The surface we're looking at is formed by several helices and their neighboring loops, with hydrophobic patches set among charged side chains. It belongs to our target, a helix-turn-helix transcriptional regulator from Bacteroidota, and a helical minibinder of 73 residues lies across it.

Here is the target: MKEKNLQNCPLTQALLVIGGKWKPIIISHLRKSPKRFGQLNALIPKISRKVLTTQLQELVRDELLTRQSYAEIPPRVEYRLTEKSKELVPIFKSMSEWGMYLVEKNSENKTLPNNGNRCTSTKIDHLD

And here is the starting binder: SAEEVIDRIKYLDDEEALVFFIMKGGLDDIEDEDIIRVLKEAEEKGLSQRERLEKIYEIYERKKAEKEAEEAQ

Co-folded model of the target and the binder:
């Protein structure tokens, strides 16, 4: 697998870079202003600090965010969308609107006796 | 209407719900400090998921009403 160069599809490349639960959430919170690590952590209560650190490092590596340090007391470090990643906000808006069908469909399935978990139940994690 | 919206999204966690409301455009102008205060209060008081969603929805509705009032000028 590591010897393949199959990444000529722009859509596949975009999904590889922005995929996962946390990256779209982080980008969404940065849509209007830069934010410090603590502000992002407060806005995303369920992400661990370790995971947030890793997600931010990946986003900076992929040039979707910039990290800037300001000299003040105490020192302030902020994360900001790049000009390129600002284009993702309207794309996420459209994806969220499209995905509403899936959320409503899953809510209908909750009328069954067993608990209907959302997509990404444990079955995907197992990959039989 | 509030009950209807909350019933549709009641299975989202807080992070998913905030993104949903942000993407609807209602949270574009909401102060981060108001969001952080609500989320912090909810954690400190041990609010249920429905109670958290109701507080998040109240922020969204307040901002929507402010926007509509400004546009009516």
């Amino acid at each position: 697998m590591k010897e393949k160069n199959l990444q000529n599809c722009p859509l596949t490349q975009a999904l590889l870079v922005i995929g996962g639960k946390w990256k779209p959430i982080i980008i969404s919170h940065l849509r209007k202003s830069p934010k410090r690590f603590g502000q992002l952590n407060a806005l995303i209560p369920k992400i661990s600090r370790k995971v947030l650190t890793t997600q931010l490092q990946e986003l900076v590596r992929d040039e979707l965010l910039t990290r800037q340090s300001y000299a003040e007391i105490p020192p302030r470090v902020e994360y900001r969308l790049t000009e390129k990643s600002k284009e993702l906000v309207p794309i996420f808006k459209s994806m969220s609107e499209w995905g509403m069908y899936l959320v409503e469909k899953n809510s209908e399935n909750k009328t069954l006796p067993n608990n209907g978990n959302r997509c990404t139940s444990t079955k995907i994690d197992h990959l039989d | 209407s509030a009950e209807e919206v909350i019933d549709r999204i009641k299975y989202l966690d807080d992070e998913e719900a905030l993104v949903f409301f942000i993407m609807k455009g209602g949270l574009d102008d909401i102060e981060d400090e108001d969001i952080i205060r609500v989320l912090k209060e909810a954690e400190e008081k041990g609010l249920s998921q429905r109670e958290r969603l109701e507080k998040i929805y109240e922020i969204y509705e307040r901002k929507k009403a402010e926007k509509e009032a400004e546009e009516a000028q």

Every structure and outcome you'll hear about is a computed prediction, untested by experiment.

At the start, the binder's second helix rests against target residues including I25, S28 and M100, and its third helix covers the target's A42, L43 and P45. Salt bridges accompany both patches. A script picks the mutations, and we compare each mutant with the parent, meaning the best design so far.

We begin with R8M+E15R, whose affinity for the target is estimated to be lower than the parent's. In the parent, R8 on the first helix forms a salt bridge with target E104, while E15 on the second lies against target I44 and K46 and hydrogen-bonds to the K46 backbone. Methionine cannot make that bridge, and arginine brings positive charge toward a lysine. Either could hurt, but the mutant has no reliable pose to inspect.

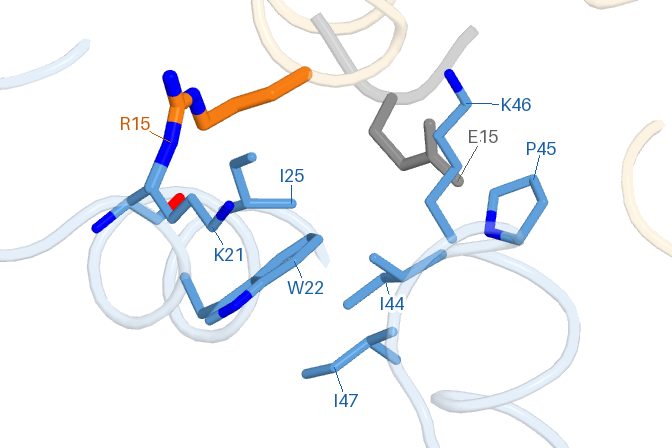
E15R is shown near target I44, P45 and K46, with the old side chain gray, the new one orange and target residues blue. Dashes in these pictures mark polar contacts in a single prediction; the description keeps to bonds found in a majority of the models.

The predicted outcome of R8H+D32Y is a loss of binding. The binder's D32, on the third helix, touches target L43 and pairs with target K35. Tyrosine removes that charge, and histidine at position 8 is shorter than arginine and mostly neutral. The mutant's placement is uncertain, but two salt bridges are probably lost.

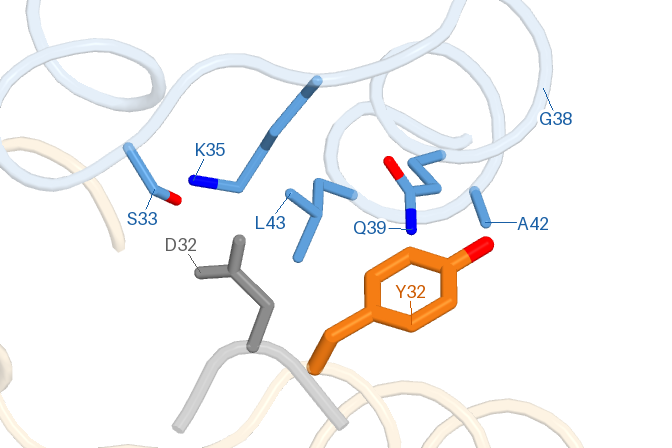
D32Y is shown with target K35, Q39 and L43.

For E15Y+F20Q, the computed call is worse. The binder's F20, on the second helix, leans on target M100, and polar glutamine should suit a methionine less well. Tyrosine at 15 also gives up the negative charge beside target K46. Both are inferences, since no dependable complex emerges.

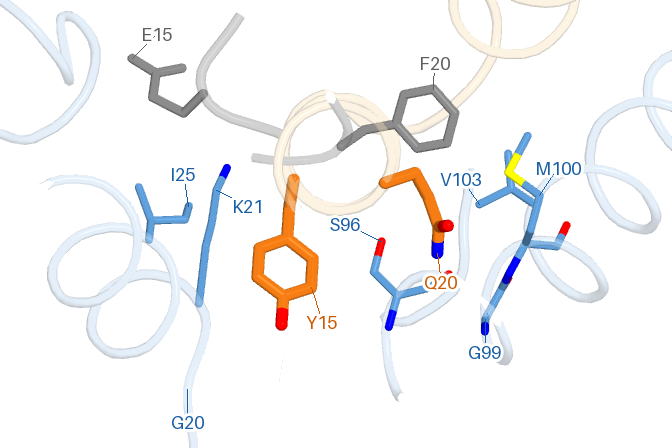
The E15Y+F20Q mutant is laid onto the parent's pose, with target K21, I25 and M100.

Our model suggests that Y11R+E15I hinders recognition of the target. The binder's Y11, in the loop after the first helix, only grazes target S107, so it has little contact to lose. I suspect isoleucine at 15, whose side chain cannot accept a hydrogen bond, but with two mutations and an uncertain pose we can't assign blame.

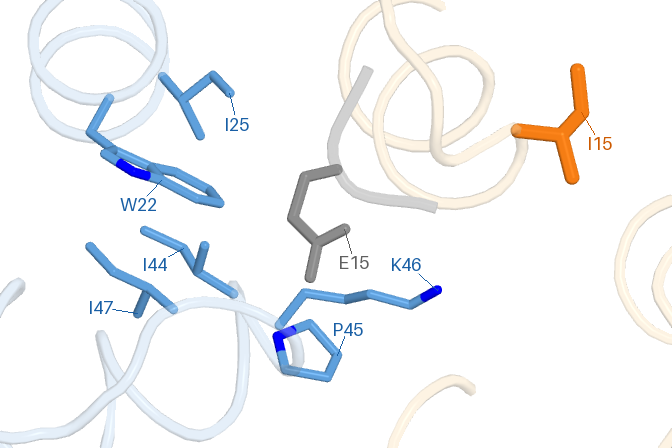
E15I is overlaid on the parent's pose beside target W22, I44 and K46.

I'd call Y11W+I22K a predicted loser for binding. The binder's I22, on the second helix, rests against target R31, so lysine there would plausibly put two positive charges together. Tryptophan adds bulk to the loop, though without a trustworthy pose we can't say where it goes.

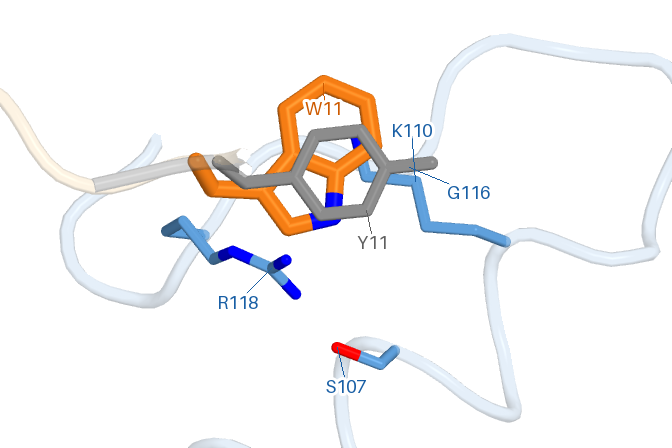
Y11W is overlaid on the parent's pose near target S107 and K110.

In the calculation, E15K+I36W appears to compromise binding. We again reverse the charge next to target K46. Meanwhile the binder's I36 fits against target A42 and L43, where tryptophan may be too large. The mutant cannot be placed with confidence, so that remains conjecture.

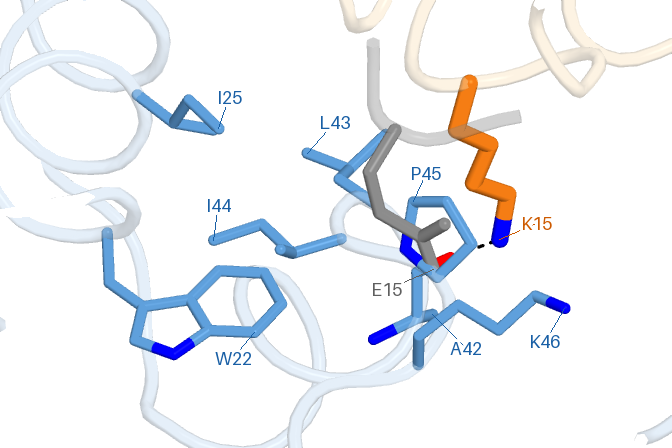
E15K is shown with target I44, P45 and K46.

The I22S+L39S mutant's affinity is estimated to be below the parent's. The binder's L39, on the third helix, covers target L43 and P45, and its I22 lies along target R31. Small, polar serines probably surrender nonpolar contact at both places, and no convincing pose is found.

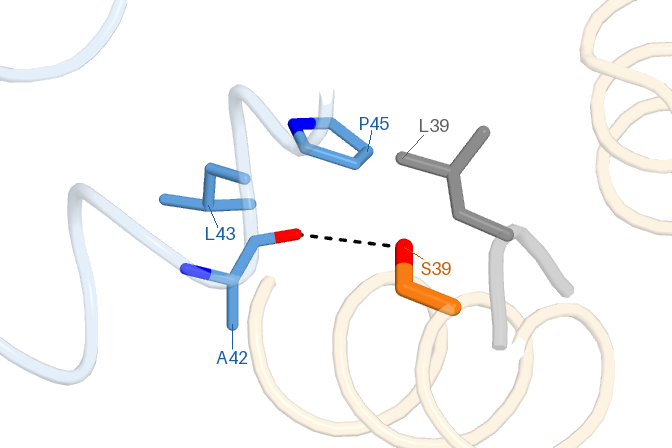
L39S is shown with target A42, L43 and P45.

The modelled outcome of Y11H+F20Y is a gain in binding. Histidine at 11 settles against target S107, which tyrosine only brushed. Tyrosine at 20 keeps an aromatic ring on target M100 and adds a hydroxyl. The binder's L18 loses contact with target H29, yet the pair comes out ahead, perhaps through a closer fit at the loop. We can't separate the two mutations, and both go into the new parent.

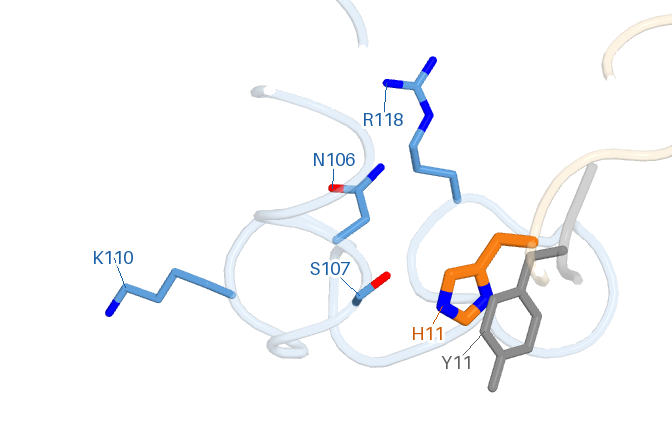
Y11H is shown with target N106, S107 and K110.

For I22L+A72N, the computed call is far better. Leucine at 22 only skims target H29 and R31, where isoleucine sat firmly on R31, and position 72, on the fourth helix, has no steady target contact before or after. Those local contacts don't explain the result.

The gains appear elsewhere: binder R8 adds a salt bridge to target E97, binder H11 hydrogen-bonds to target S107, and binder L12 meets target M100. Perhaps moving the side chain's branch point lets the binder seat differently. Both mutations are carried forward.

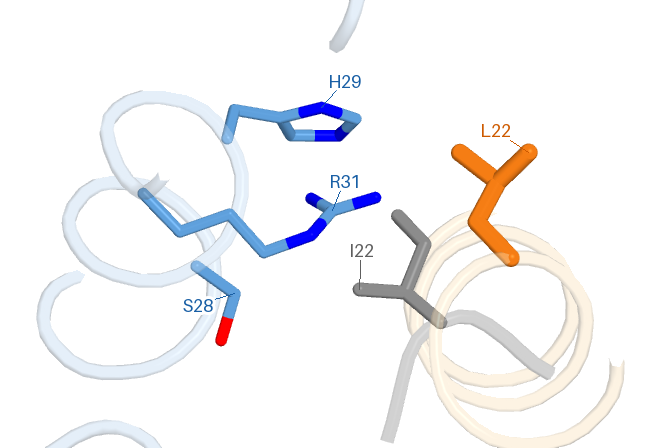
I22L is shown with target S28, H29 and R31.

Our model suggests that D14N+D32F severely hinders recognition. In this parent, D14 on the second helix pairs with target K46, and D32 with target K35. Asparagine keeps the shape of aspartate without its charge, and phenylalanine keeps neither. The pose becomes unreliable, plausibly because both lysines lose an acidic partner.

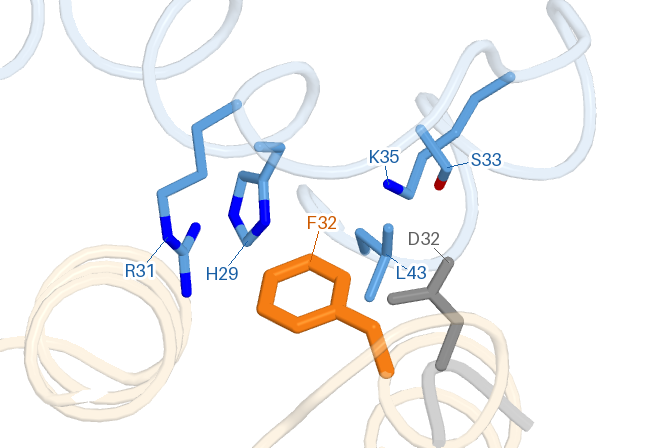
D32F is overlaid on the parent's pose near target S33, K35 and L43.

I'd call E15T+E16L a heavy loser for predicted binding. The parent's E15 touches target W22 and K46 and holds the K46 backbone, whereas the shorter threonine contacts target I25 instead. Position 16 makes only glancing contact either way. The salt bridges from binder D14 to target K46 and binder R8 to target E97 also vanish, suggesting a disturbance across the interface.

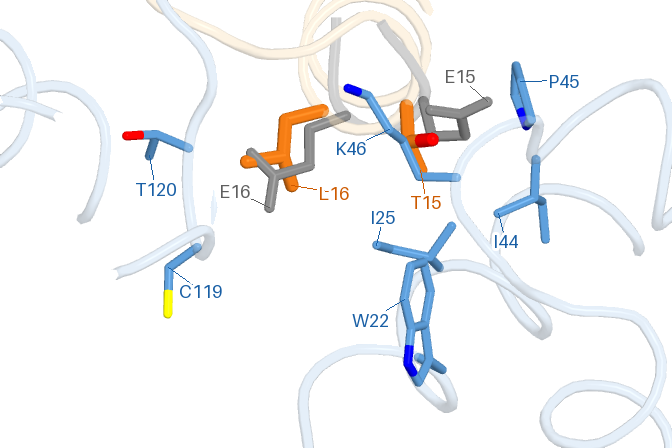
E15T+E16L is shown with target W22, I25 and K46.

As computed, E15R+L39P appears to compromise binding badly. Arginine again replaces the acid beside target K46. Proline removes the leucine covering target L43 and P45 and, lacking a backbone amide hydrogen, may disrupt the third helix. There is no dependable structure to confirm either explanation.

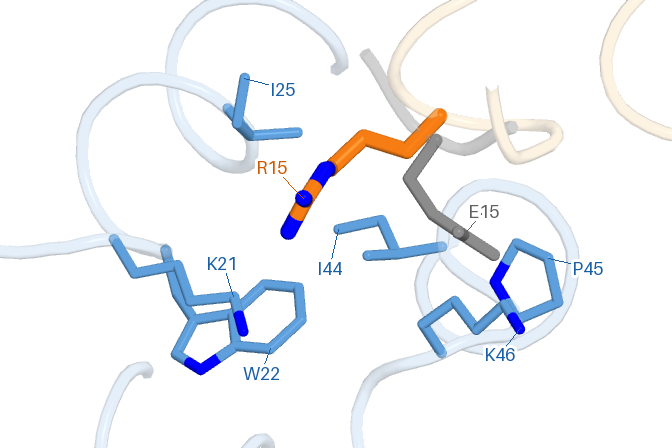
E15R is shown with target K21, W22 and K46.

The affinity of R8M+E43D is estimated to be far lower than the parent's. Methionine at 8 still touches target M100 but forfeits the salt bridges to target E97 and E104. The parent's hydrogen bond from Y20 to target E97 goes too. Aspartate at 43, on the third helix, merely brushes target P45, so the missing arginine seems the likelier cause.

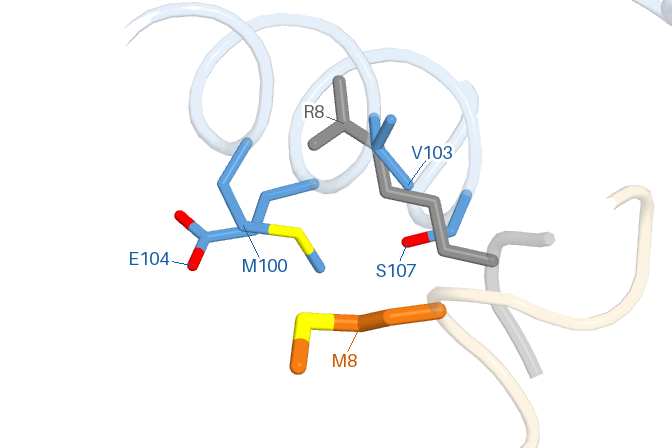
R8M is shown near target M100 and E104, with the parent laid onto the mutant's pose.

The expected outcome of L12W+L18Y is a large loss of binding. Tryptophan in the loop keeps leucine's partners, target M100 and V103. Binder L18, back against target H29 in this parent, becomes a tyrosine that hydrogen-bonds to the backbone of target L43 instead. Despite that new bond, binder H11 leaves target S107 and binder R8 loses target E97, so the extra bulk may be unseating its neighbors.

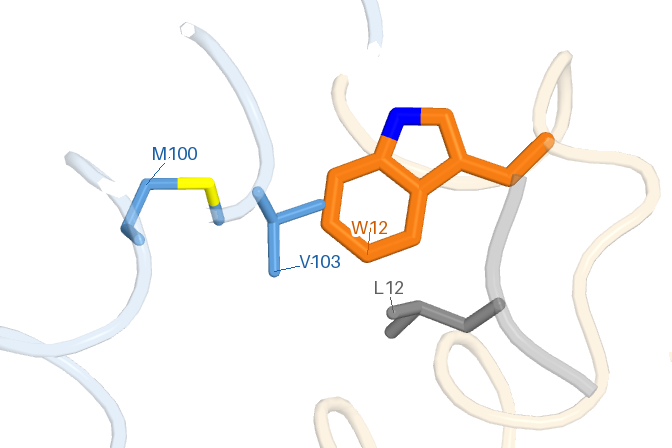
L12W is shown with target M100 and V103, with the parent laid onto the mutant's pose.

For R8K+V19M, the computed call is far worse. Binder V19, in the second helix, sits on target S28 and H29. Methionine reaches further, touching target P24, I25, S28 and F92, and the whole pose shifts. Lysine at 8 bridges only to target E104, and the binder's loop loses contacts with target S107 and M100. The longer side chain at 19 may gain local contact at the expense of the overall fit.

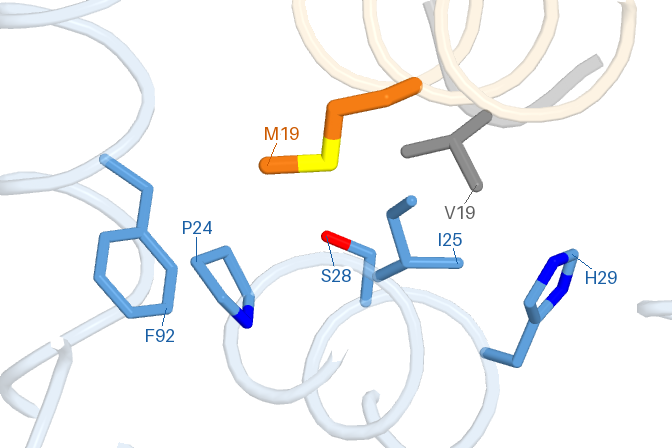
V19M is shown with target P24, I25, S28, H29 and F92.

Our model suggests that R8K+K24R leaves recognition about the same. Here lysine at 8 keeps target E97 and M100 but loses E104, and binder H11 loses its hydrogen bond to target S107. Arginine at 24, on the second helix, turns a faint contact with target E97 into a salt bridge, which may compensate. So lysine at 8 can be tolerated, which casts more suspicion on V19M in the previous mutant. We keep the parent.

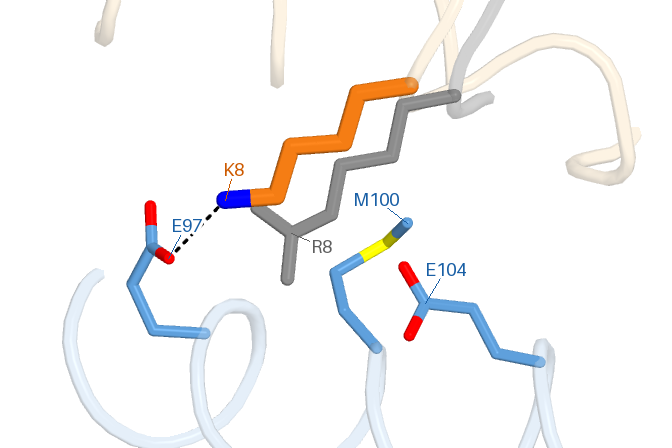
R8K is shown with target E97, M100 and E104.

I'd call E15W+E16I a loser for predicted binding, by a wide margin. Tryptophan spreads over target K21, W22, I25 and K46 but lacks the backbone hydrogen bond, while isoleucine at 16 has no steady contact. Binder R8 again loses target E97, and binder H11 loses target S107. Broader contact apparently doesn't replace what the glutamates provided.

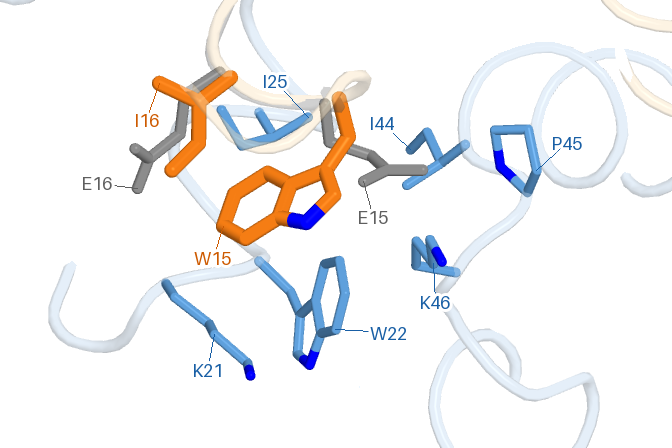
E15W+E16I is shown with target K21, W22, I25 and K46.

In the prediction, V19I+L22I appears to compromise binding severely. Isoleucine at 19 trades target S28 for I25, and isoleucine at 22 returns to target R31. The pose shifts, and the three contacts gained with I22L+A72N, to target E97, S107 and M100, disappear although binder N72 remains. That hints that leucine at 22 matters, but V19I could also be responsible.

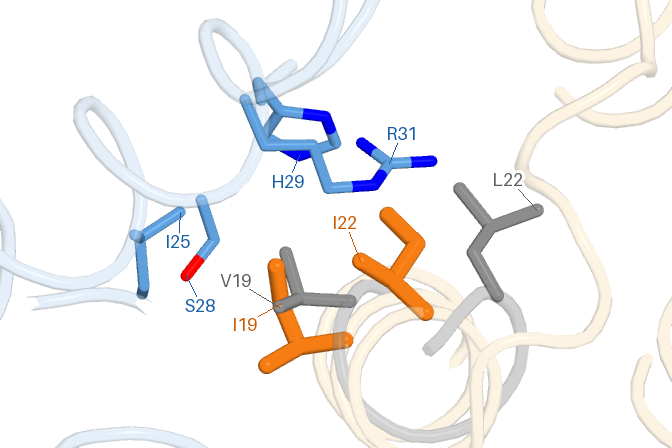
V19I+L22I is shown with target I25, S28, H29 and R31.

The best design overall therefore carries Y11H+F20Y+I22L+A72N. It is predicted to bind far better than the starting binder, with a confidently modelled interface.

Here is its sequence: SAEEVIDRIKHLDDEEALVYFLMKGGLDDIEDEDIIRVLKEAEEKGLSQRERLEKIYEIYERKKAEKEAEENQ

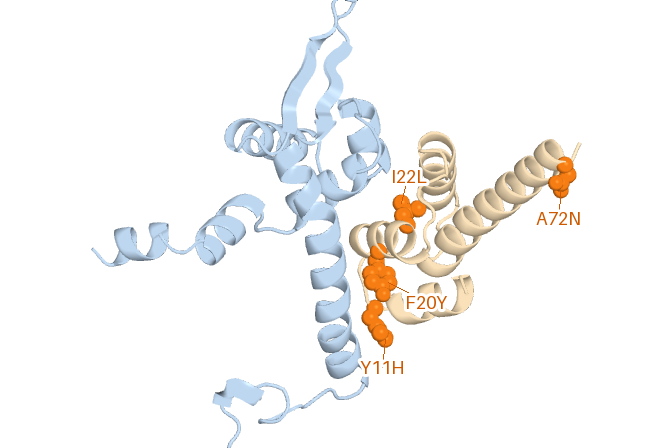
The whole final complex is shown with the target pale blue, the binder pale orange and the side chains that differ from the start as orange spheres.

So what does this target want? Bearing in mind that every mutation came paired with another, the predictions favor matching its charges. That means a positive side chain at binder position 8, where arginine reaches both target E97 and E104, and acids at 13, 14, 28 and 32, facing target K21, K46, R31 and K35 respectively. They favor glutamate at 15, hydrogen-bonded to the target's K46 backbone, since every mutant replacing it fares worse.

Among those charges, they favor a close fit: binder H11 against target S107, binder L12 and Y20 on target M100, and moderately sized nonpolar side chains at 18, 19, 22 and 23, particularly valine at 19 with leucine at 22. The binder's I35, I36 and L39 provide aliphatic cover for the patch around target L43.

They argue against positive charge at 15 or 22, stripping the acids at 14 and 32, serine or proline at 39, and added bulk at 12, 18, 19 or 36. On this surface, a side chain that touches more of the target often comes with lost contacts elsewhere and weaker predicted binding.